Designing a minibinder against a bacterial AhpC/TSA domain protein

A tryptophan in a surface loop is the most distinctive residue of this site, which lies on a bacterial protein with an alkyl hydroperoxide reductase subunit C/thiol-specific antioxidant domain. Our binder has 63 residues. All structures and outcomes here are computed, with each effect judged from a predicted interface rather than measured.

Target sequence: MRYWRVPSPITSLVLFAIAQLWGACGTTKAQAPTLRPASTSRLELTVSRLGGGTLALGALRKQVVVLTLFTTWSLRAQAETSRFNQIAARYAGKGVVVVGVALQRRGRALVKTYVDFVGLRFPVGIADPEDLRLVGALGLTKRVPRTLLYDQRGHLRQDHSAGQTDFPRLIEGIGKLLRSGAPPLVQRRSP

Starting binder: MEKEWPKMTEEEAKKRLDELGLKNPFSREIYLAYAKVAREKGWPARLYKEDGDIILEPEEVED

Co-folded model of the target and the binder:
């Protein structure tokens, strides 16, 4: 005999309470850290600089590095540019650098047009997405834009590789790195 | 056969962007600026849609 019962308010409350207990059990800070564990390798990469010369990303030690990988034709990357300009301005002189890298083998003068037209306010490099040194340093970039957050020692702490940047998580990560990298306060002066 | 992006008139370029569904004025201006630079430099390029992006891909022309 098949029997269907309409869910009672009591049954709905029990299911709701179980879901809330699961949520409460997962509310501790240690359950979902903003920062991944420090990578085993450190950022070591030199790319061509827009306008000539090079950008040595390994020379950015002692600073938090926000590395944004883009192409000049990605609508999603185009939509993120004002946010990276704001981050560069917000943390200017505060131990954070934003660096952009256009992942394109050709059309380098189109990169300059993009930078000038959009008004990017941070250093921009250019790299071939299949360059073995780039792939060795960053892994293969499957989707653009991709944003990487490196700590002051050059270890990767966030990788936004799903085709858009989670800006709230990025900002929280920057803040945490700045607090953890601050020099220790003067030792307590106890007589 | 699609006309290469930098060989389009401004009106043809705007029509192409409409066909690709690009409404955002900021992004439209970026692609129009590209067309101007590519024409001045002789860089052929193709404009097409892929995975929600509108791609302007420069090509080398062997002449």
């Amino acid at each position: 005999m098949r029997y269907w019962r309409v869910p009672s308010p009591i049954t709905s409350l029990v299911l709701f309470a179980i879901a809330q207990l699961w949520g409460a059990c997962g509310t501790t800070k240690a359950q979902a850290p903003t920062l991944r564990p420090a990578s085993t390798s450190r950022l070591e990469l030199t790319v061509s600089r827009l306008g000539g010369g090079t950008l040595a990303l390994g020379a950015l030690r002692k600073q938090v590095v926000v590395l944004t990988l883009f192409t000049t034709w990605s609508l999603r990357a185009q939509a993120e540019t004002s946010r990276f300009n704001q981050i560069a301005a917000r943390y200017a002189g505060k131990g954070v650098v934003v660096v952009g890298v256009a992942l394109q083998r050709r059309g380098r003068a189109l990169v300059k047009t993009y930078v000038d037209f959009v008004g990017l306010r941070f250093p921009v490099g250019i790299a071939d997405p299949e360059d073995l040194r780039l792939v060795g340093a960053l892994g293969l970039t499957k989707r653009v834009p991709r944003t990487l957050l490196y700590d002051q020692r050059g270890h990767l702490r966030q990788d936004h590789s799903a085709g858009q940047t989670d800006f709230p998580r990025l900002i929280e990560g920057i803040g945490k790195l700045l607090r953890s990298g601050a020099p220790p306060l003067v030792q307590r002066r106890s007589p | 056969m699609e006309k290469e992006w930098p060989k389009m008139t401004e009106e043809e370029a705007k029509k192409r962007l409409d066909e690709l569904g690009l409404k955002n004025p900021f992004s439209r201006e970026i692609y129009l600026a590209y067309a101007k630079v590519a024409r001045e430099k002789g860089w052929p390029a193709r404009l097409y849609k892929e995975d929600g992006d509108i791609i302007l891909e420069p090509e080398e022309v062997e002449d």

The tryptophan is the target's Trp73, followed by Ser74 and the helical Leu75, Arg76 and Gln78. A second helical stretch presents Ala109, Leu110, Thr113, Tyr114, Phe117 and Val118. The binder meets these mainly with its second helix and second strand. Each trial makes replacements in the binder and is compared with the reference, the best design so far.

Trial 1 combines L22K, D51E, I55T and E59L. The predicted interface is far less stable, and the starting design remains the reference. The binder's Leu22 originally rests on the target's Leu75, and its Ile55 on Trp73, while positions 51 and 59 contribute little. The variant cannot be placed reliably. Making two hydrophobic contacts polar is a plausible cause, but the four replacements cannot be separated.

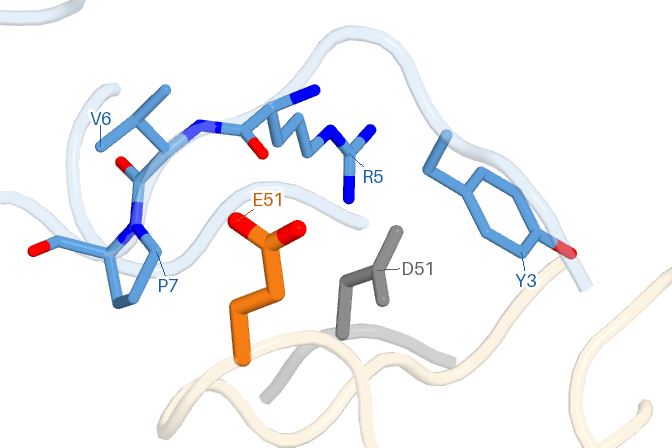
D51E beside the target's Tyr3, Arg5, Val6 and Pro7, with the old side chain gray, the new one orange and target residues blue. Here and below, any dashes link polar atoms that lie close in one sampled model; the text follows the consensus of the predictions, so the two can differ.

Trial 2 is I30L. Predicted binding goes up, and this becomes the reference. From the binder's helix, Ile30 contacts the target's Gln78, Tyr114, Phe117 and Val118. Leucine keeps the first three and releases Val118, while the binder's Phe26 gains Phe117. Leucine branches farther from the backbone and generally suits helices better, which may help it settle against these aromatic rings.

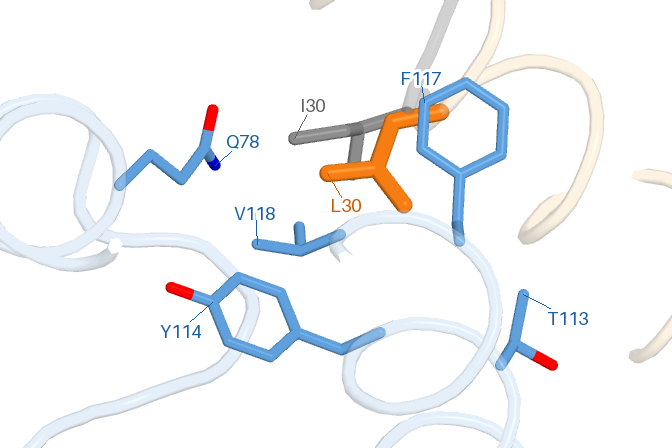
I30L with the target's Gln78, Tyr114, Phe117 and Val118.

Trial 3 brings L30Y, A33I, E60A and E62P. With these in place, the target is predicted to be engaged far worse, so we keep the reference. No dependable pose emerges. Larger side chains at 30 and 33 may crowd the helix against the target, and alanine cannot reproduce the packing of the binder's Glu60 on Arg106 or its hydrogen bond to the target's Gly107 backbone. Any of these could matter.

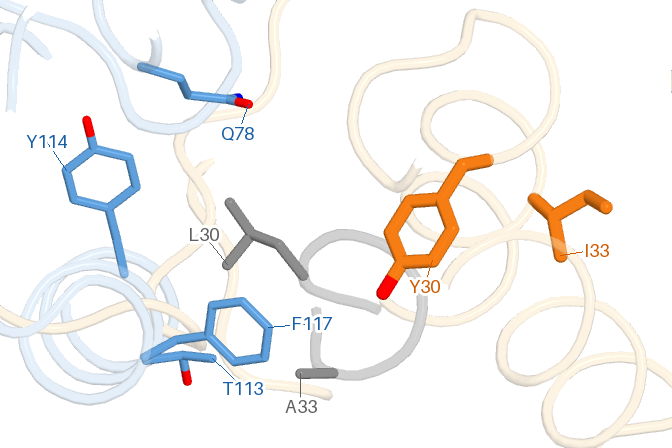
L30Y and A33I laid onto the earlier pose, near the target's Thr113, Tyr114 and Phe117.

With trial 4, comprising F26Y, D53M, I54V and E62D, the modelled association seems to deteriorate, and the reference stays. The binder's Phe26 lies against Phe117 and Val118, whereas tyrosine only grazes Phe117. Methionine at 53 gives up aspartate's contact with the target's Ser74 and its hydrogen bond to the Leu75 backbone. The binder also shifts, and its Tyr31 loses a hydrogen bond to Gln78, so the blame may be shared.

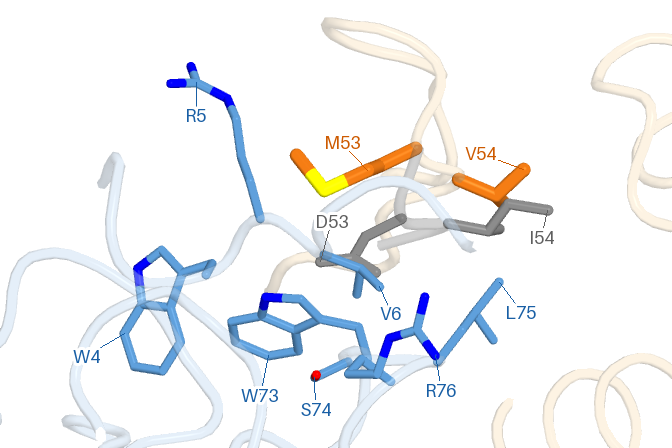
D53M and I54V near the target's Trp73, Ser74, Leu75 and Arg76.

Trial 5 is L30E. The computed interface is far less stable, and leucine stays. Its contacts with the target's Gln78, Tyr114 and Phe117 give way to an unresolved pose. A carboxylate is costly to strip of water, and this largely aromatic patch probably offers little in return.

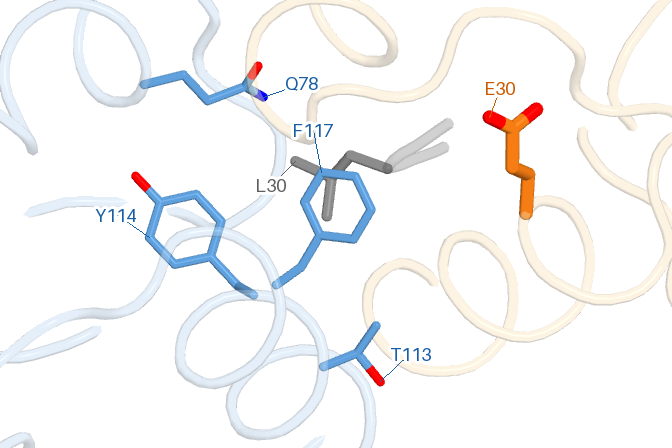
L30E laid onto the earlier pose, facing the target's Gln78, Tyr114 and Phe117.

Trial 6 is I55P. Predicted binding drops sharply, leaving the reference unchanged. The binder's Ile55 packs against Trp73, but the proline variant finds no convincing placement. Proline removes a backbone NH and restricts the chain, so it may distort the strand as well as weaken that contact.

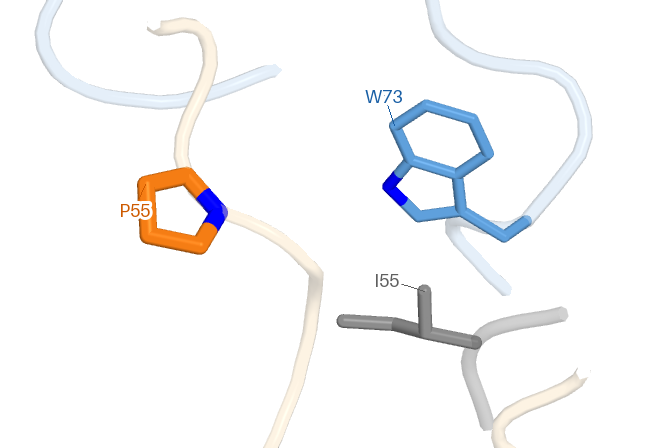
I55P laid onto the earlier pose, beside the target's Trp73.

Trial 7 is D53W. The target is engaged far worse in the prediction, and we retain aspartate. Tryptophan packs on the target's Trp73 and Ser74 but forfeits the hydrogen bond to the Leu75 backbone. The binder's Leu30 and Tyr31 both lose Gln78, and its Val37 loses Leu110. The bulky ring seems to gain local contact at the helix's expense.

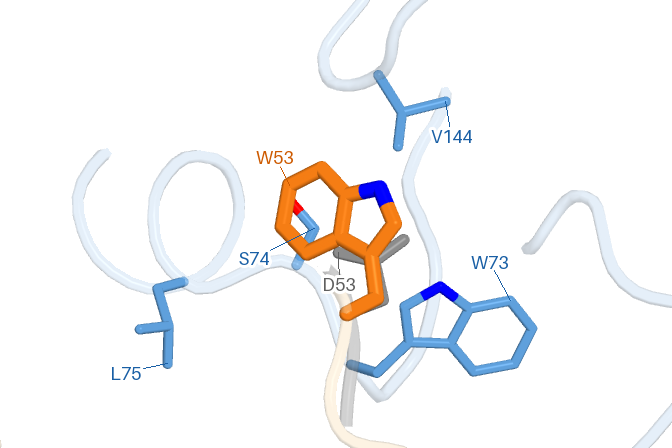
D53W with the target's Trp73, Ser74 and Leu75, the old binder laid onto the new pose.

With V37L in trial 8, the computed association weakens, so valine stays. Valine, on the binder's helix, touches the target's Leu110, and leucine adds Ala109. The contacts do not explain the decline, though the longer side chain may fit awkwardly.

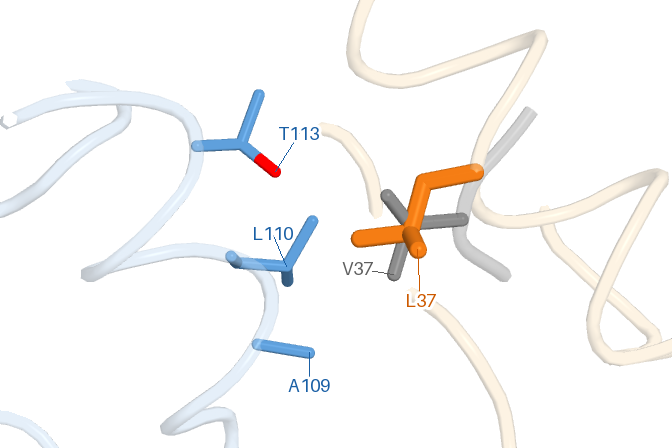
V37L against the target's Ala109, Leu110 and Thr113.

Trial 9 is P58A. The modelled interface is more stable, giving a new reference. Both residues, on the binder's strand, contact the target's Leu110. The binder's Leu30 gains Val118, while hydrogen bonds from its Tyr31 to Gln78 and its Asp53 to Leu75 disappear. Removing proline's ring may let the strand relax, although the contacts alone would not suggest an improvement.

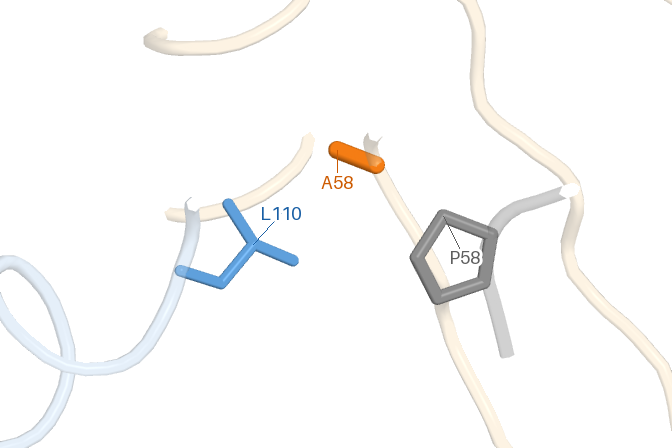
P58A beside the target's Leu110.

Trial 10 combines F26L, E29L, Y31Q and L56N. Predicted binding falls steeply, and the reference stands. In it, the binder's Phe26 and Glu29 both lean on Phe117, and its Tyr31 hydrogen-bonds to the Trp73 backbone. The variant has no trustworthy pose. Losing two aromatic rings from the helix could be responsible, but neither is tested alone.

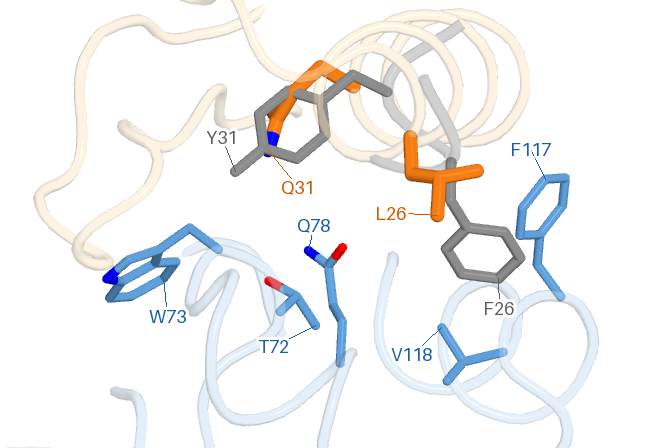
Y31Q and F26L laid onto the earlier pose, near the target's Trp73, Gln78, Phe117 and Val118.

Trial 11 introduces Y34L, I55F, L56F and E60P. The target is predicted to be engaged better, and all four carry forward into the new reference. The pose shifts. The binder's Leu34 keeps Leu110 and Thr113 but surrenders tyrosine's contacts with Tyr114 and Thr72, including a hydrogen bond. Its Phe55 covers Ser74 as well as Trp73, and its Phe56 forms a backbone-to-backbone hydrogen bond with Trp73. Pro60, in a binder loop, settles on the target's Arg106 and Gly107, and the binder's Tyr31 gains a bond to the Leu75 backbone. A smaller residue at 34 may let the strand approach the tryptophan loop, but the credit belongs to the group.

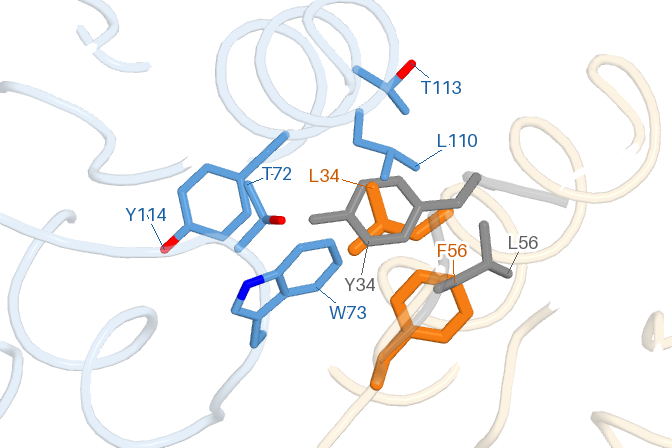
Y34L and L56F with the target's Thr72, Trp73, Leu110 and Thr113.

With A58E in trial 12, the modelled association deteriorates badly, so alanine stays. Alanine only brushes the target's Trp73 and Leu110, while glutamate packs on Leu110 and hydrogen-bonds to the target's Gln104. However, the binder's Tyr31 loses Leu75, Phe55 loses Ser74 and Pro60 loses Arg106. Accommodating a long, charged side chain apparently disturbs more than the new bond repays.

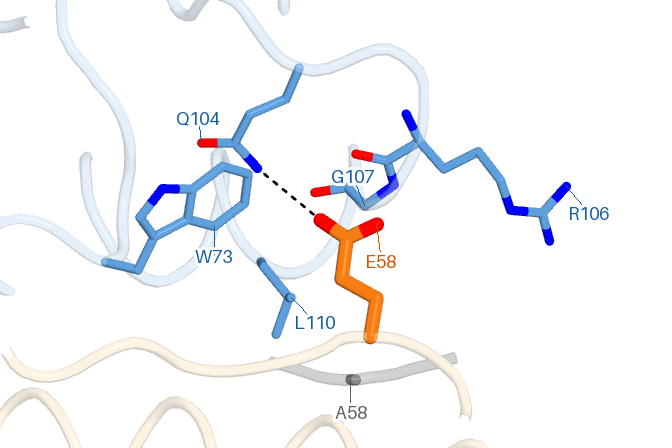
A58E with the target's Trp73, Gln104 and Leu110, the old binder laid onto the new pose.

Trial 13 is V37A. The predicted interface is much less stable, and the reference is kept. The binder's Val37 now contacts Ala109, Leu110 and Thr113, whereas alanine scarcely reaches the last two. The binder's Tyr31 also loses its bond to Trp73. Together with the leucine result, this suggests a space that valine's size and shape fill well.

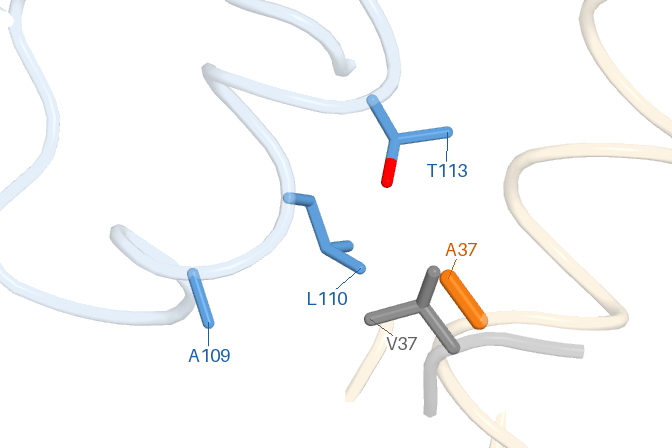
V37A facing the target's Ala109, Leu110 and Thr113.

Trial 14, A58P, restores the original proline. Computed binding goes down, and we keep alanine. Proline presses on the target's Trp73 and Leu110 more than alanine does, yet alanine is preferred in both backgrounds. Backbone freedom may matter more here than added contact.

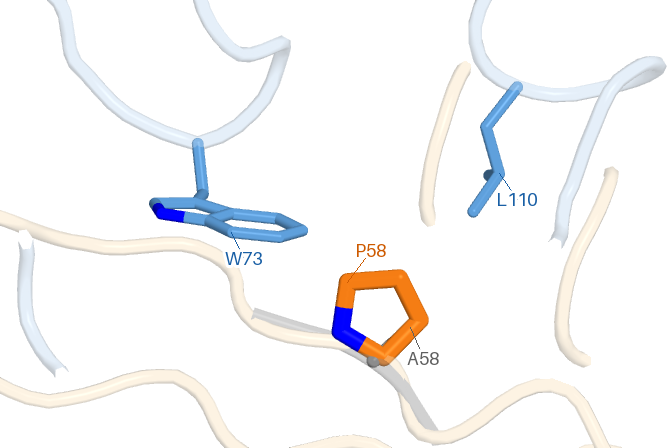
A58P beside the target's Trp73 and Leu110.

Trial 15 combines F26N, F56W, E57Y and E62Q. Predicted engagement is far poorer, and the reference holds. Asparagine at 26 loses the packing on the target's Phe117 and Val118. Tryptophan at 56 reaches Leu110 but lacks the backbone bond to Trp73, and the new residues at 57 and 62 add little contact. Both ends of the interface appear weakened, with no single cause isolated.

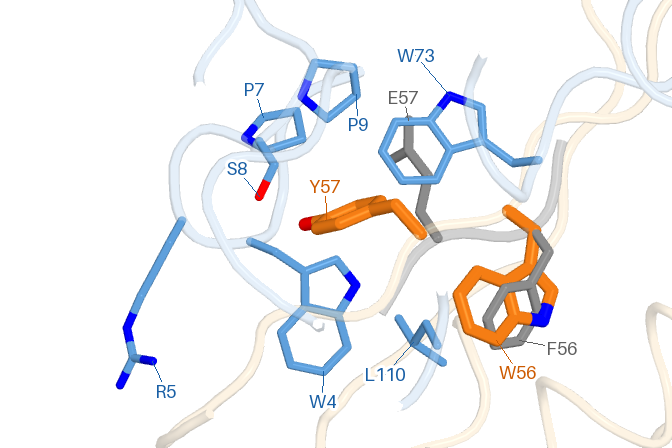
F56W and E57Y near the target's Trp4, Ser8, Trp73 and Leu110, the old binder laid onto the new pose.

With A58S in trial 16, the computed association seems to decline, so alanine remains. Serine keeps only a faint touch on the target's Leu110, although the binder's Val61 gains a backbone hydrogen bond to Arg106. A hydroxyl may be poorly suited to these nonpolar surroundings.

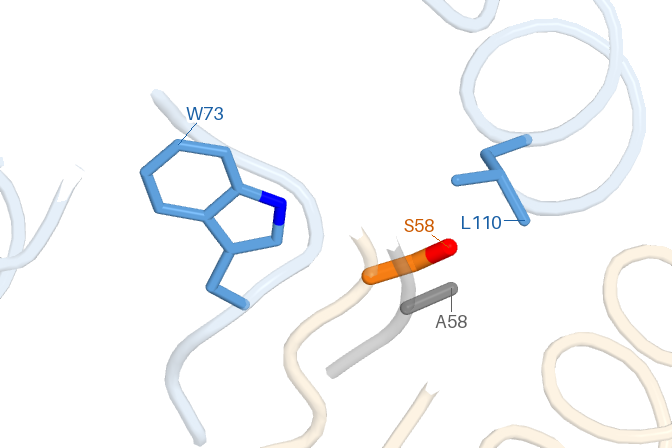
A58S beside the target's Trp73 and Leu110.

The best design is therefore the one from trial 11, carrying I30L, Y34L, I55F, L56F, P58A and E60P. It is predicted to bind far better than the start, with a confidently modelled interface.

Final binder: MEKEWPKMTEEEAKKRLDELGLKNPFSRELYLALAKVAREKGWPARLYKEDGDIFFEAEPVED

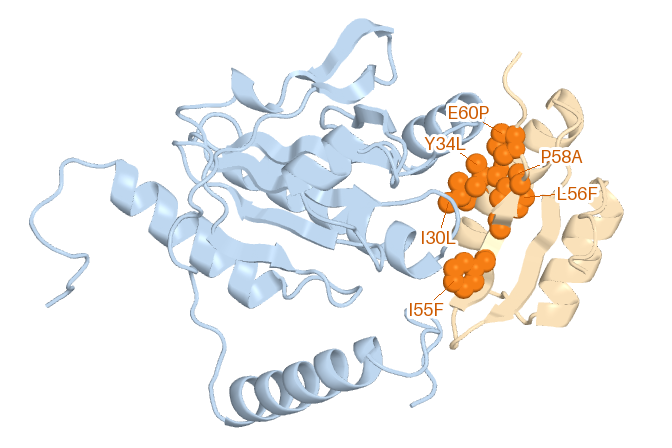
The final complex, with the target pale blue, the binder pale orange and side chains that differ from the start as orange spheres.

For this target, the predictions favor a binder helix with closely fitted hydrophobic side chains: leucine at 30 against Tyr114 and Phe117, and valine at 37 against Ala109, Leu110 and Thr113. Phe26 and Leu34 extend that surface, though neither is tested alone. Around the target's Trp73, the favored design offers hydrogen bonds to the backbone from Tyr31, Asp53 and the main chain of Phe56, with Phe55 packing alongside. Position 58 does best small, nonpolar and free of proline's ring, and Pro60 meets the target's Arg106 and Gly107. The predictions discourage glutamate at 30 or 58, tryptophan at 53, proline at 55, and either shrinking 37 to alanine or enlarging it to leucine.